# Stepwise redesign of a minibinder against a BPSL0067 family protein

The target was a BPSL0067 family protein from the Telluria group.

Target sequence: MSYVYPKASELKGQPVVGSRQCVALVQQYAGAPTTPHWRQGDAVLGNTMLKPGTAIATFVNGRYPSHRHGNHAALYVKQGIDGIYIADQWKSEKKTEISVRFIKAQGKDKRGNYIHASDNADAFFVIE

Starting binder: QYDWKELGYISRKEAEEIAKQLPPEQREIFFRVLDKANKELGGKYYSSSDVYYAKKLLEMGATEEQIEKIYDNVDGPYSEFIEALKELQ

Computed backbone of the complex, before any changes:
Amino acid sequence: MSYVYPKASELKGQPVVGSRQCVALVQQYAGAPTTPHWRQGDAVLGNTMLKPGTAIATFVNGRYPSHRHGNHAALYVKQGIDGIYIADQWKSEKKTEISVRFIKAQGKDKRGNYIHASDNADAFFVIE
Amino acid sequence: QYDWKELGYISRKEAEEIAKQLPPEQREIFFRVLDKANKELGGKYYSSSDVYYAKKLLEMGATEEQIEKIYDNVDGPYSEFIEALKELQ
């Protein structure tokens, strides 16, 4: 079961919500549960049947880890050329509004880790 | 018992190998930042993102204080750590 907020692209420019952390966006709008319940679903990049507004995240071995940095969650908007558009937020002094932005596919390094996972379209999977 | 590697952590030994890519004078700063950011791990493990973010920020000329401020105040994607440093410079 995925979590979906169909109007995700319309969030651009609206105030950040909750704790201002990325996870708060998908929890508040798409009804995603707390992060320990998240399971890694299908890859997002190239999944042309994926519903706009589907909650997506980076995962480590099928789980959303409690690392301080490097994890990311967003609402999927659409495919682009060699990347995806996402609606997201994060906690920073200047981040006052929800963004809709493009992130490109960046692949993996020689150790098999996603290059800059939180900005890498290859690193995102459906939250289930 | 957790398998820290499976959870996306880098051992101190592995971080030492990565730190060899930094000038010697930056390696001490690198570990001070990482030990503080991953305090609960007792200097034995570090999140992989923190390791590579600290290395990159140092390569861009960040001071220890700037990295600590960024780590404390930015909870965003990789690109936001880079942009936060540019704004401080």
């Amino acid at each position: 079961m995925s979590y979906v907020y169909p109007k995700a692209s319309e969030l651009k420019g609206q105030p950040v919500v909750g704790s201002r952390q990325c996870v708060a966006l998908v929890q508040q709008y798409a009804g995603a549960p707390t992060t320990p319940h998240w399971r890694q679903g299908d890859a997002v990049l190239g999944n042309t049947m994926l519903k706009p507004g589907t909650a997506i995240a980076t995962f480590v071995n099928g789980r959303y880890p409690s690392h301080r940095h490097g994890n990311h969650a967003a609402l999927y908007v659409k495919q682009g050329i060699d990347g995806i558009y996402i609606a997201d937020q994060w906690k920073s002094e200047k981040k006052t509004e929800i963004s809709v932005r493009f992130i490109k596919a960046q692949g993996k390094d020689k150790r098999g880790n996603y290059i800059h996972a939180s900005d890498n379209a290859d690193a995102f999977f459906v939250i289930e | 018992q957790y398998d820290w590697k499976e959870l996306g952590y880098i051992s101190r030994k592995e971080a030492e190998e990565i730190a060899k890519q930094l000038p010697p004078e930056q390696r001490e700063i690198f570990f001070r930042v990482l030990d503080k950011a991953n305090k609960e791990l007792g200097g034995k493990y570090y999140s992989s993102s923190d390791v590579y973010y600290a290395k990159k920020l140092l390569e861009m000329g960040a001071t220890e204080e700037q990295i600590e401020k960024i780590y404390d105040n930015v909870d965003g994607p990789y690109s936001e750590f880079i942009e936060a440093l540019k704004e401080l410079q």

All structures and binding outcomes here were predicted by computer, not measured.

1. The first step changed the starting binder, the initial parent, by A37D, Y71S and E80L. Ala37 had grazed target Arg68, while Tyr71 and Glu80 had packed against and hydrogen-bonded to target His69 and Trp90, respectively. In the prediction, the changes appeared to impair binding severely. No reliable complex emerged, so the lost Glu80 carboxylate was only one possible cause.

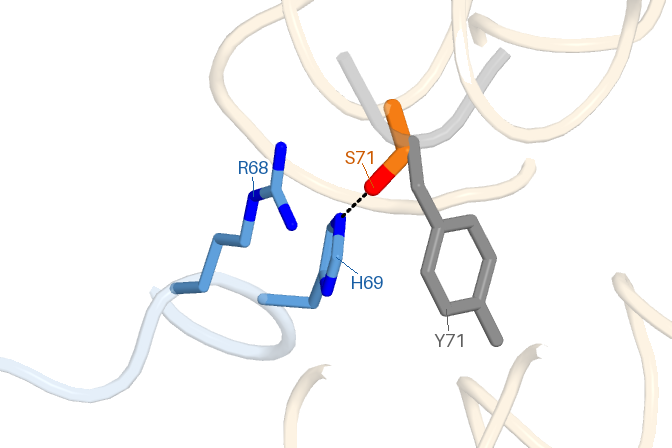
Y71S beside target Arg68 and His69, with the old side chain gray, the new one orange and target residues blue. Only one of the repeated predictions is pictured each time, with dashes for its possible hydrogen bonds; a bond that most other predictions lack is treated as absent in the text.

2. P77E and E80D altered two binder residues resting on target Trp90; the proline also met target Ser118. This binder was predicted to engage the target far less tightly than the parent. Its placement was uncertain, but losing a rigid ring and shortening the acid may have spoiled the fit around the tryptophan.

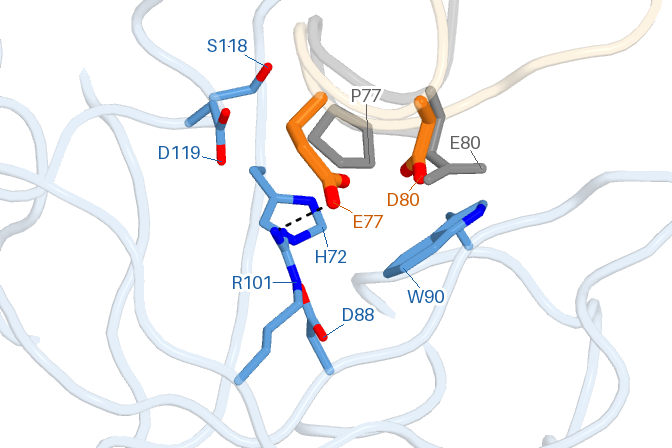
P77E and E80D among target His72, Trp90, Arg101 and Ser118.

3. S79E, F81Y and E87K replaced a serine hydrogen-bonded to target Asp119, a phenylalanine against target His69 and a glutamate salt-bridged to target Lys94. Adding them was expected to make binding much weaker. No dependable structure resulted, though Glu79 and Lys87 could each have faced a like charge.

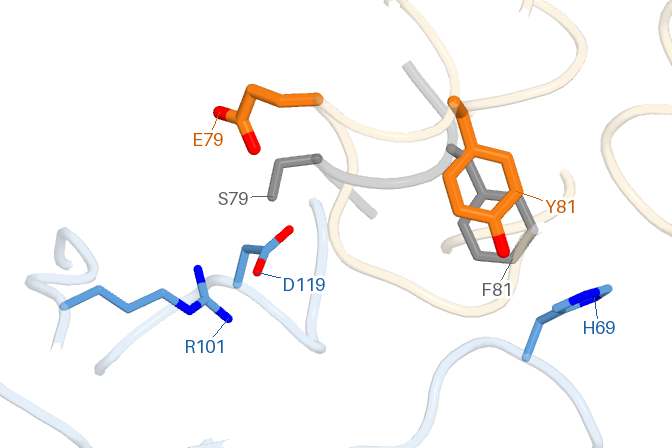
S79E and F81Y with target His69, Arg101 and Asp119.

4. Next came E14L, V74P and Y78E. Glu14 had paired with target Arg111, Val74 had brushed target His69 and Lys91, and Tyr78 had lain against target His116, its backbone bonded to target Ser118. Afterward, the complex showed greatly impaired predicted binding. Without a credible arrangement to inspect, trading an aromatic ring for a charge remained one candidate explanation.

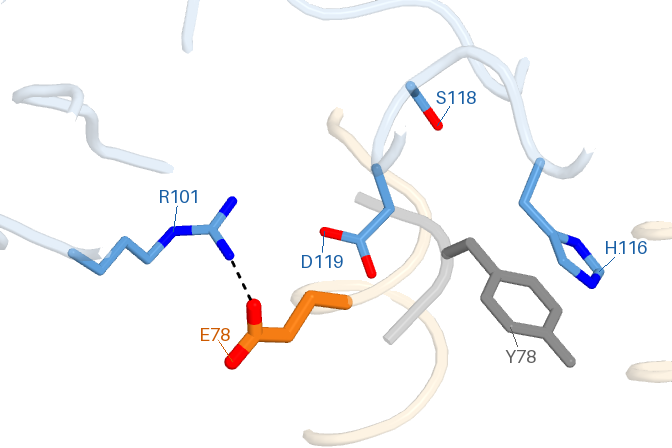
Y78E near target Arg101, His116, Ser118 and Asp119.

5. E6Q, Y71N and V74G altered Glu6, backbone-bonded to target Asn61, along with Tyr71 and Val74 beside target His69. The predicted verdict was sharply reduced binding. The binder could not be placed with confidence; glycine may have loosened the loop approaching target Lys91.

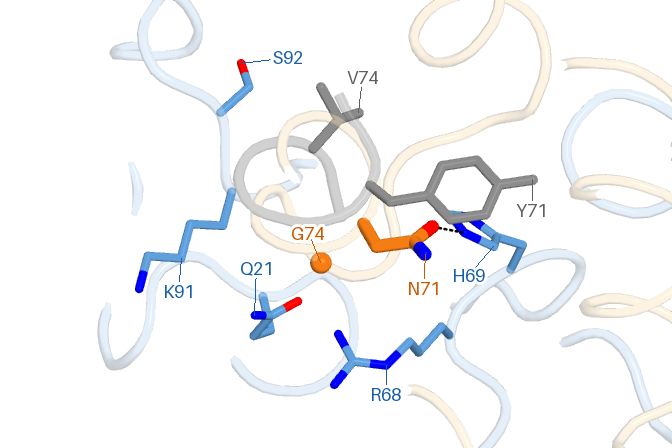
Y71N and V74G with target Arg68, His69 and Lys91.

6. A37N, S79D and E80L revisited the binder's contacts with target Arg68, Asp119 and Trp90, respectively. According to the prediction, they made the binder much worse at holding the target. No trustworthy complex was found. Asp79 plausibly repelled target Asp119, and leucine could not supply glutamate's hydrogen bond.

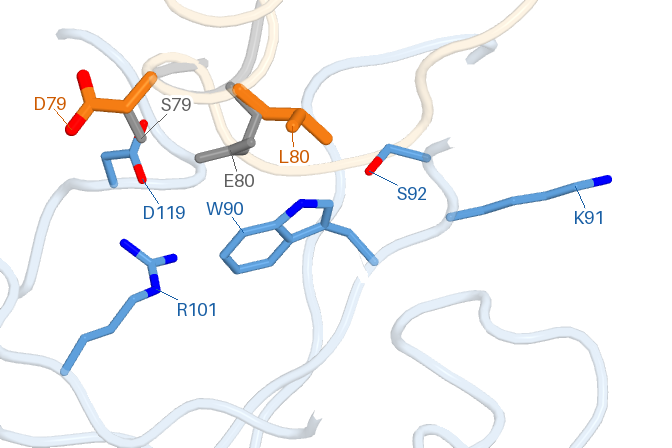
E80L and S79D near target Trp90, Arg101 and Asp119.

7. L7N and I10Y replaced a loop leucine, backbone-bonded to target His67, and a strand isoleucine without lasting target contact. The pair appeared to improve modelled binding, and this design became the parent. Asn7 kept the backbone bond, while Tyr10 packed against target Arg111 and hydrogen-bonded to target Asn113. Tyrosine's reach and hydroxyl offered a likely explanation, although neither change was tested alone.

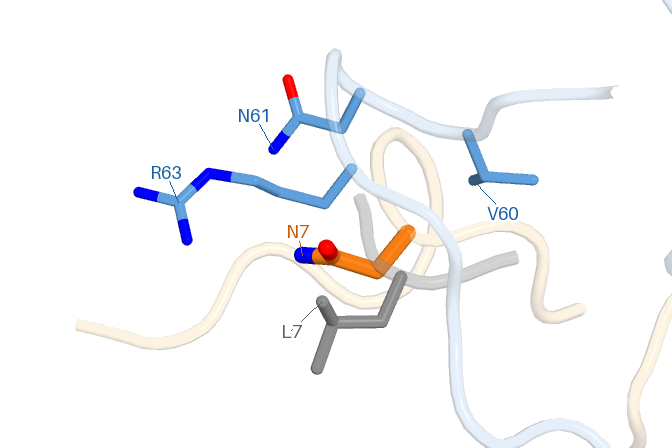
L7N beside target Val60, Asn61 and Arg63.

8. E6D, V74L and Y78N followed. Glu6 had skimmed target Val60 and Asn61, Val74 had skimmed target His69, and Tyr78 had rested on target His116. The variant was predicted to bind far less tightly than the parent. Leu74 reached target Ser92 and Asn78 added hydrogen bonds, but the binder shifted, losing Tyr9 and Tyr53 packing on target His67 and His69. The new contacts apparently could not compensate.

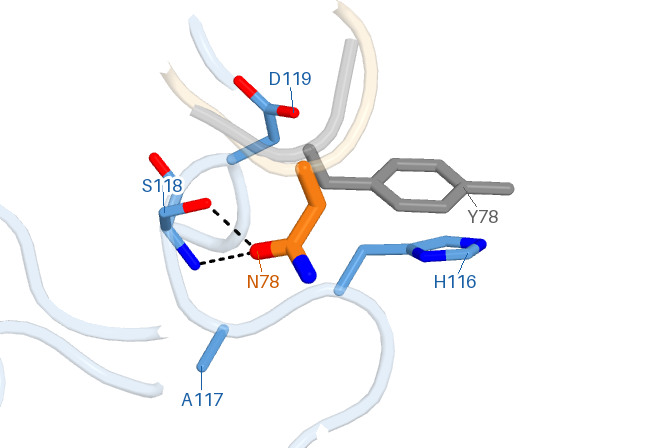
Y78N with target His116, Ala117, Ser118 and Asp119.

9. Y53H and Y78Q exchanged tyrosines lying against target His69 and His116, respectively. The changes were expected to weaken binding greatly. Gln78 retained packing and hydrogen-bonded to target His116, but His53 scarcely reached the target. Broad aromatic surfaces seemed to suit these histidines better than smaller polar groups.

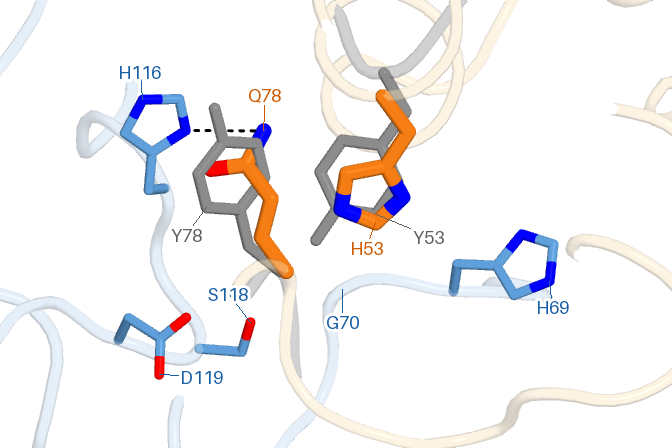
Y78Q and Y53H near target His69, Gly70, His116 and Ser118.

10. Y10I, K44E and E87K replaced the tyrosine at target Arg111 and Asn113, a lysine with no steady target partner, and the glutamate paired with target Lys94. Following these changes, computed binding was badly impaired. Ile10 only grazed target Asn113, Glu44 remained unengaged, and Lys87 sat near target Lys94. Repulsion and the missing tyrosine contacts probably contributed.

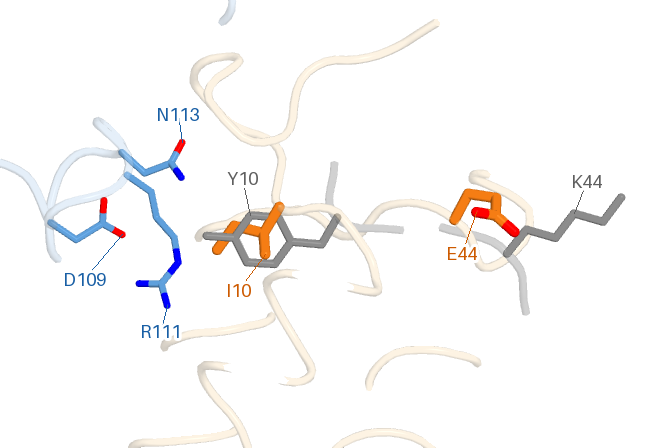
Y10I and K44E with target Asp109, Arg111 and Asn113.

11. A37W, S48I and Y71S came together. Ala37 had been backbone-bonded to target Arg68, Ser48 had lacked stable contact, and Tyr71 had engaged target His69. The prediction was enhanced binding, and all three passed into the parent. Trp37 packed against target Arg68 and His69, while Ile48 and Ser71 made only glancing contacts. Salt bridges to target Arg68 and Arg111 disappeared. The indole may have taken over the tyrosine's packing role, which Asp37 could not have done in step 1.

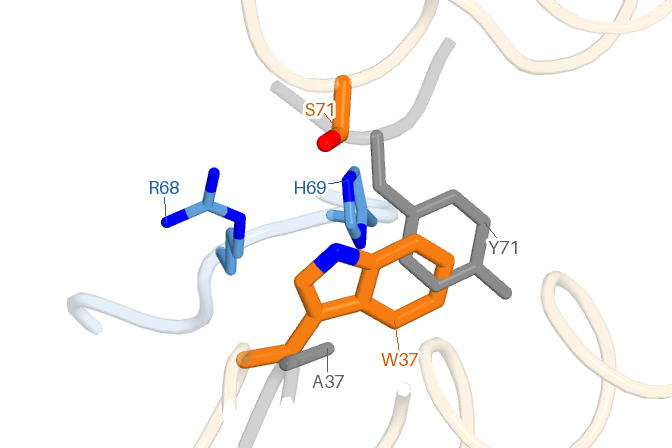
Y71S and A37W beside target Arg68 and His69.

12. S71A, N73Y and S79P altered Ser71, lightly touching target Arg68 and His69; Asn73, brushing the target's Lys91 loop; and Ser79, bonded to target Asp119. By prediction, the binder became far worse at holding the target. Ala71 and Tyr73 made no lasting contact, and binder Asp75 lost its backbone bond to target Lys91. Pro79 packed against target Trp90 and Asp119 but could not donate hydrogen bonds, a probable cost.

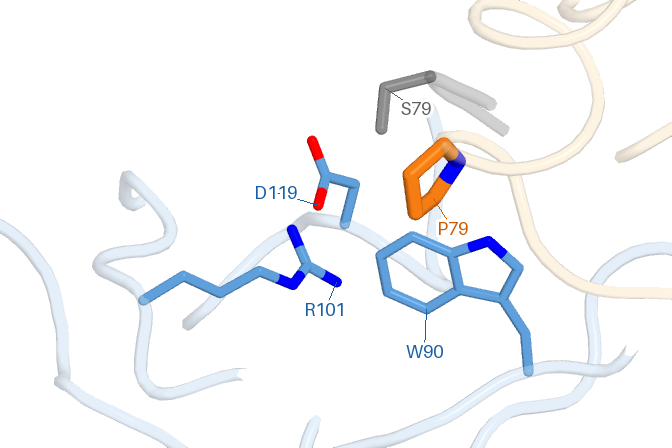
S79P near target Trp90, Arg101 and Asp119.

13. P77A and E80D trimmed two side chains lying against target Trp90. They appeared to impair modelled binding heavily. Asp80 still met the tryptophan, but Ala77 retained only target Ser118, and binder Asp75 lost its bonds to target Gln21 and Lys91. Proline may have both covered the indole and braced the loop.

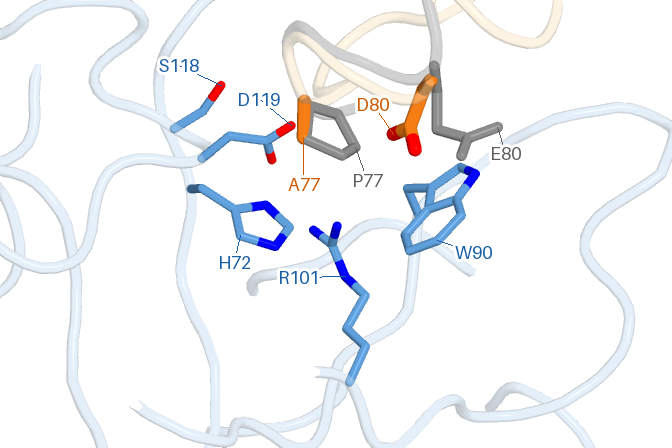
P77A and E80D with target His72, Trp90 and Ser118.

14. E6Q, D50E and D75E changed Glu6, against target Asn61; Asp50, bonded to target His69; and Asp75, bonded to target Gln21 and Lys91. This binder was predicted to engage less tightly than the parent. Gln6 gained a bond to target Asn61, Glu50 bonded to the target backbone, and Glu75 kept its partners. Although binder Asn7 lost its bond to target His67, the contacts did not clearly explain the decline.

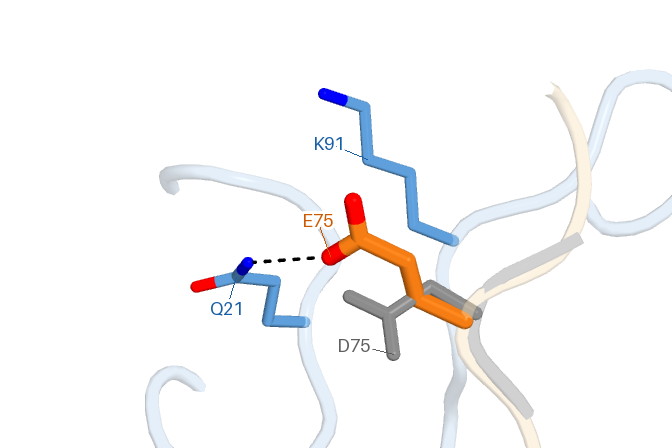
D75E beside target Gln21 and Lys91.

15. W4Y, S47E and L57F replaced three residues of which only Ser47, against target His67, had made steady contact. Adding them was expected to tighten binding, and the variant became the parent. Glu47 kept that packing and hydrogen-bonded to the backbone of target Arg68; elsewhere, binder Ile18 and Ser49 met target Arg111 and His69. Glutamate's reach may have helped, though Tyr4 and Phe57, still unengaged, could have acted through the fold.

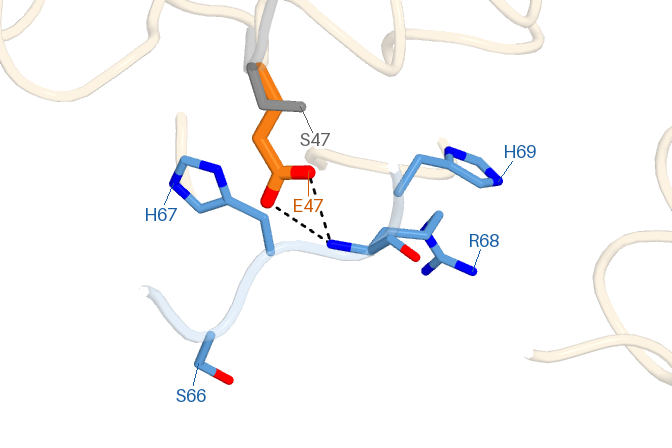
S47E with target Ser66, His67, Arg68 and His69.

16. E47W, D50T and E80W removed acids hydrogen-bonded to target Arg68, His69 and Trp90, respectively. The resulting complex showed much poorer predicted binding. Both tryptophans found packing and other hydrogen bonds, but Thr50 hardly reached target His69, and binder Trp37 lost its packing on target Arg68. Bulk seemingly could not replace well-placed carboxylates.

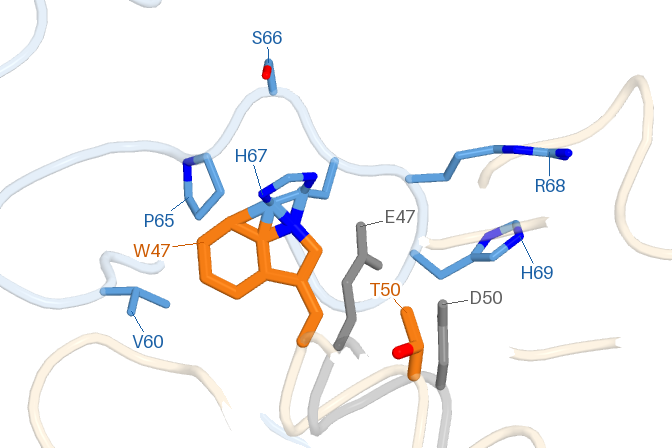
E47W and D50T near target Val60, Pro65, His67 and His69.

17. E6Q and Y78L replaced the glutamate bonded to target Asn61 and the tyrosine against target His116. The forecast was greatly reduced binding. Both replacements kept those contacts, but binder Pro77 lost its packing on target Ser118, and Tyr9 its bond to target His67. Leucine may have substituted poorly for a flat ring, although E6Q could not be excluded.

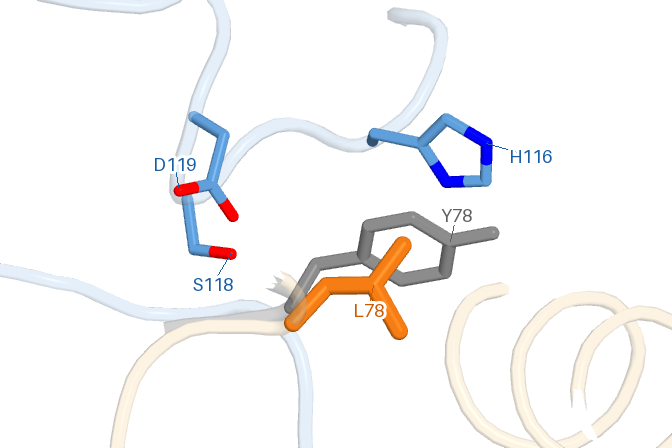
Y78L beside target His116, Ser118 and Asp119.

The best design came from step 15 and carried W4Y, L7N, I10Y, A37W, S47E, S48I, L57F and Y71S. Its interface was confidently modelled, and its predicted binding far exceeded that of the starting binder.

Final binder: QYDYKENGYYSRKEAEEIAKQLPPEQREIFFRVLDKWNKELGGKYYEISDVYYAKKFLEMGATEEQIEKISDNVDGPYSEFIEALKELQ

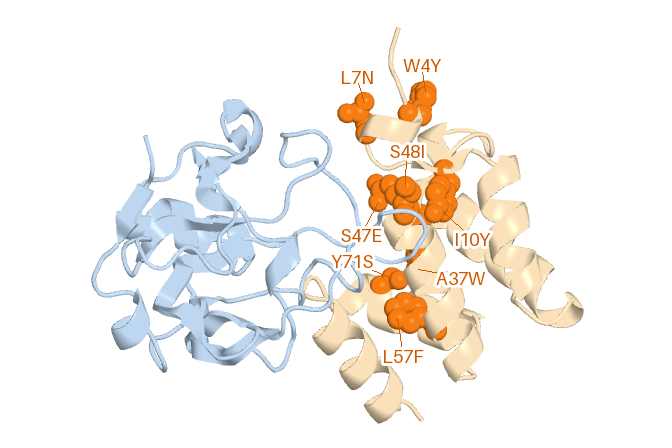
The final complex, with the target pale blue, the binder pale orange and changed side chains as orange spheres.

The predictions favored a binder that surrounded the target's His67–His69 loop with aromatics (Tyr9, Trp37, Tyr53 and Phe81) and hydrogen-bonding acids (Glu47 and Asp50), with Tyr10 reaching target Asn113. A small residue at binder position 71 was accepted alongside Trp37. Elsewhere they favored Asp75 bonding to target Gln21 and Lys91, rigid Pro77 and full-length Glu80 at target Trp90, aromatic Tyr78 at target His116, a small hydrogen-bond donor, Ser79, at target Asp119, and acidic Glu87 opposite target Lys94.

They disfavored designs that removed the binder's rings at 77 or 78, put an acid or proline at 79, replaced Glu80, or reversed the charge at 87. Because changes always came in groups, these preferences remained inferences, and added hydrogen bonds did not by themselves ensure better predicted binding.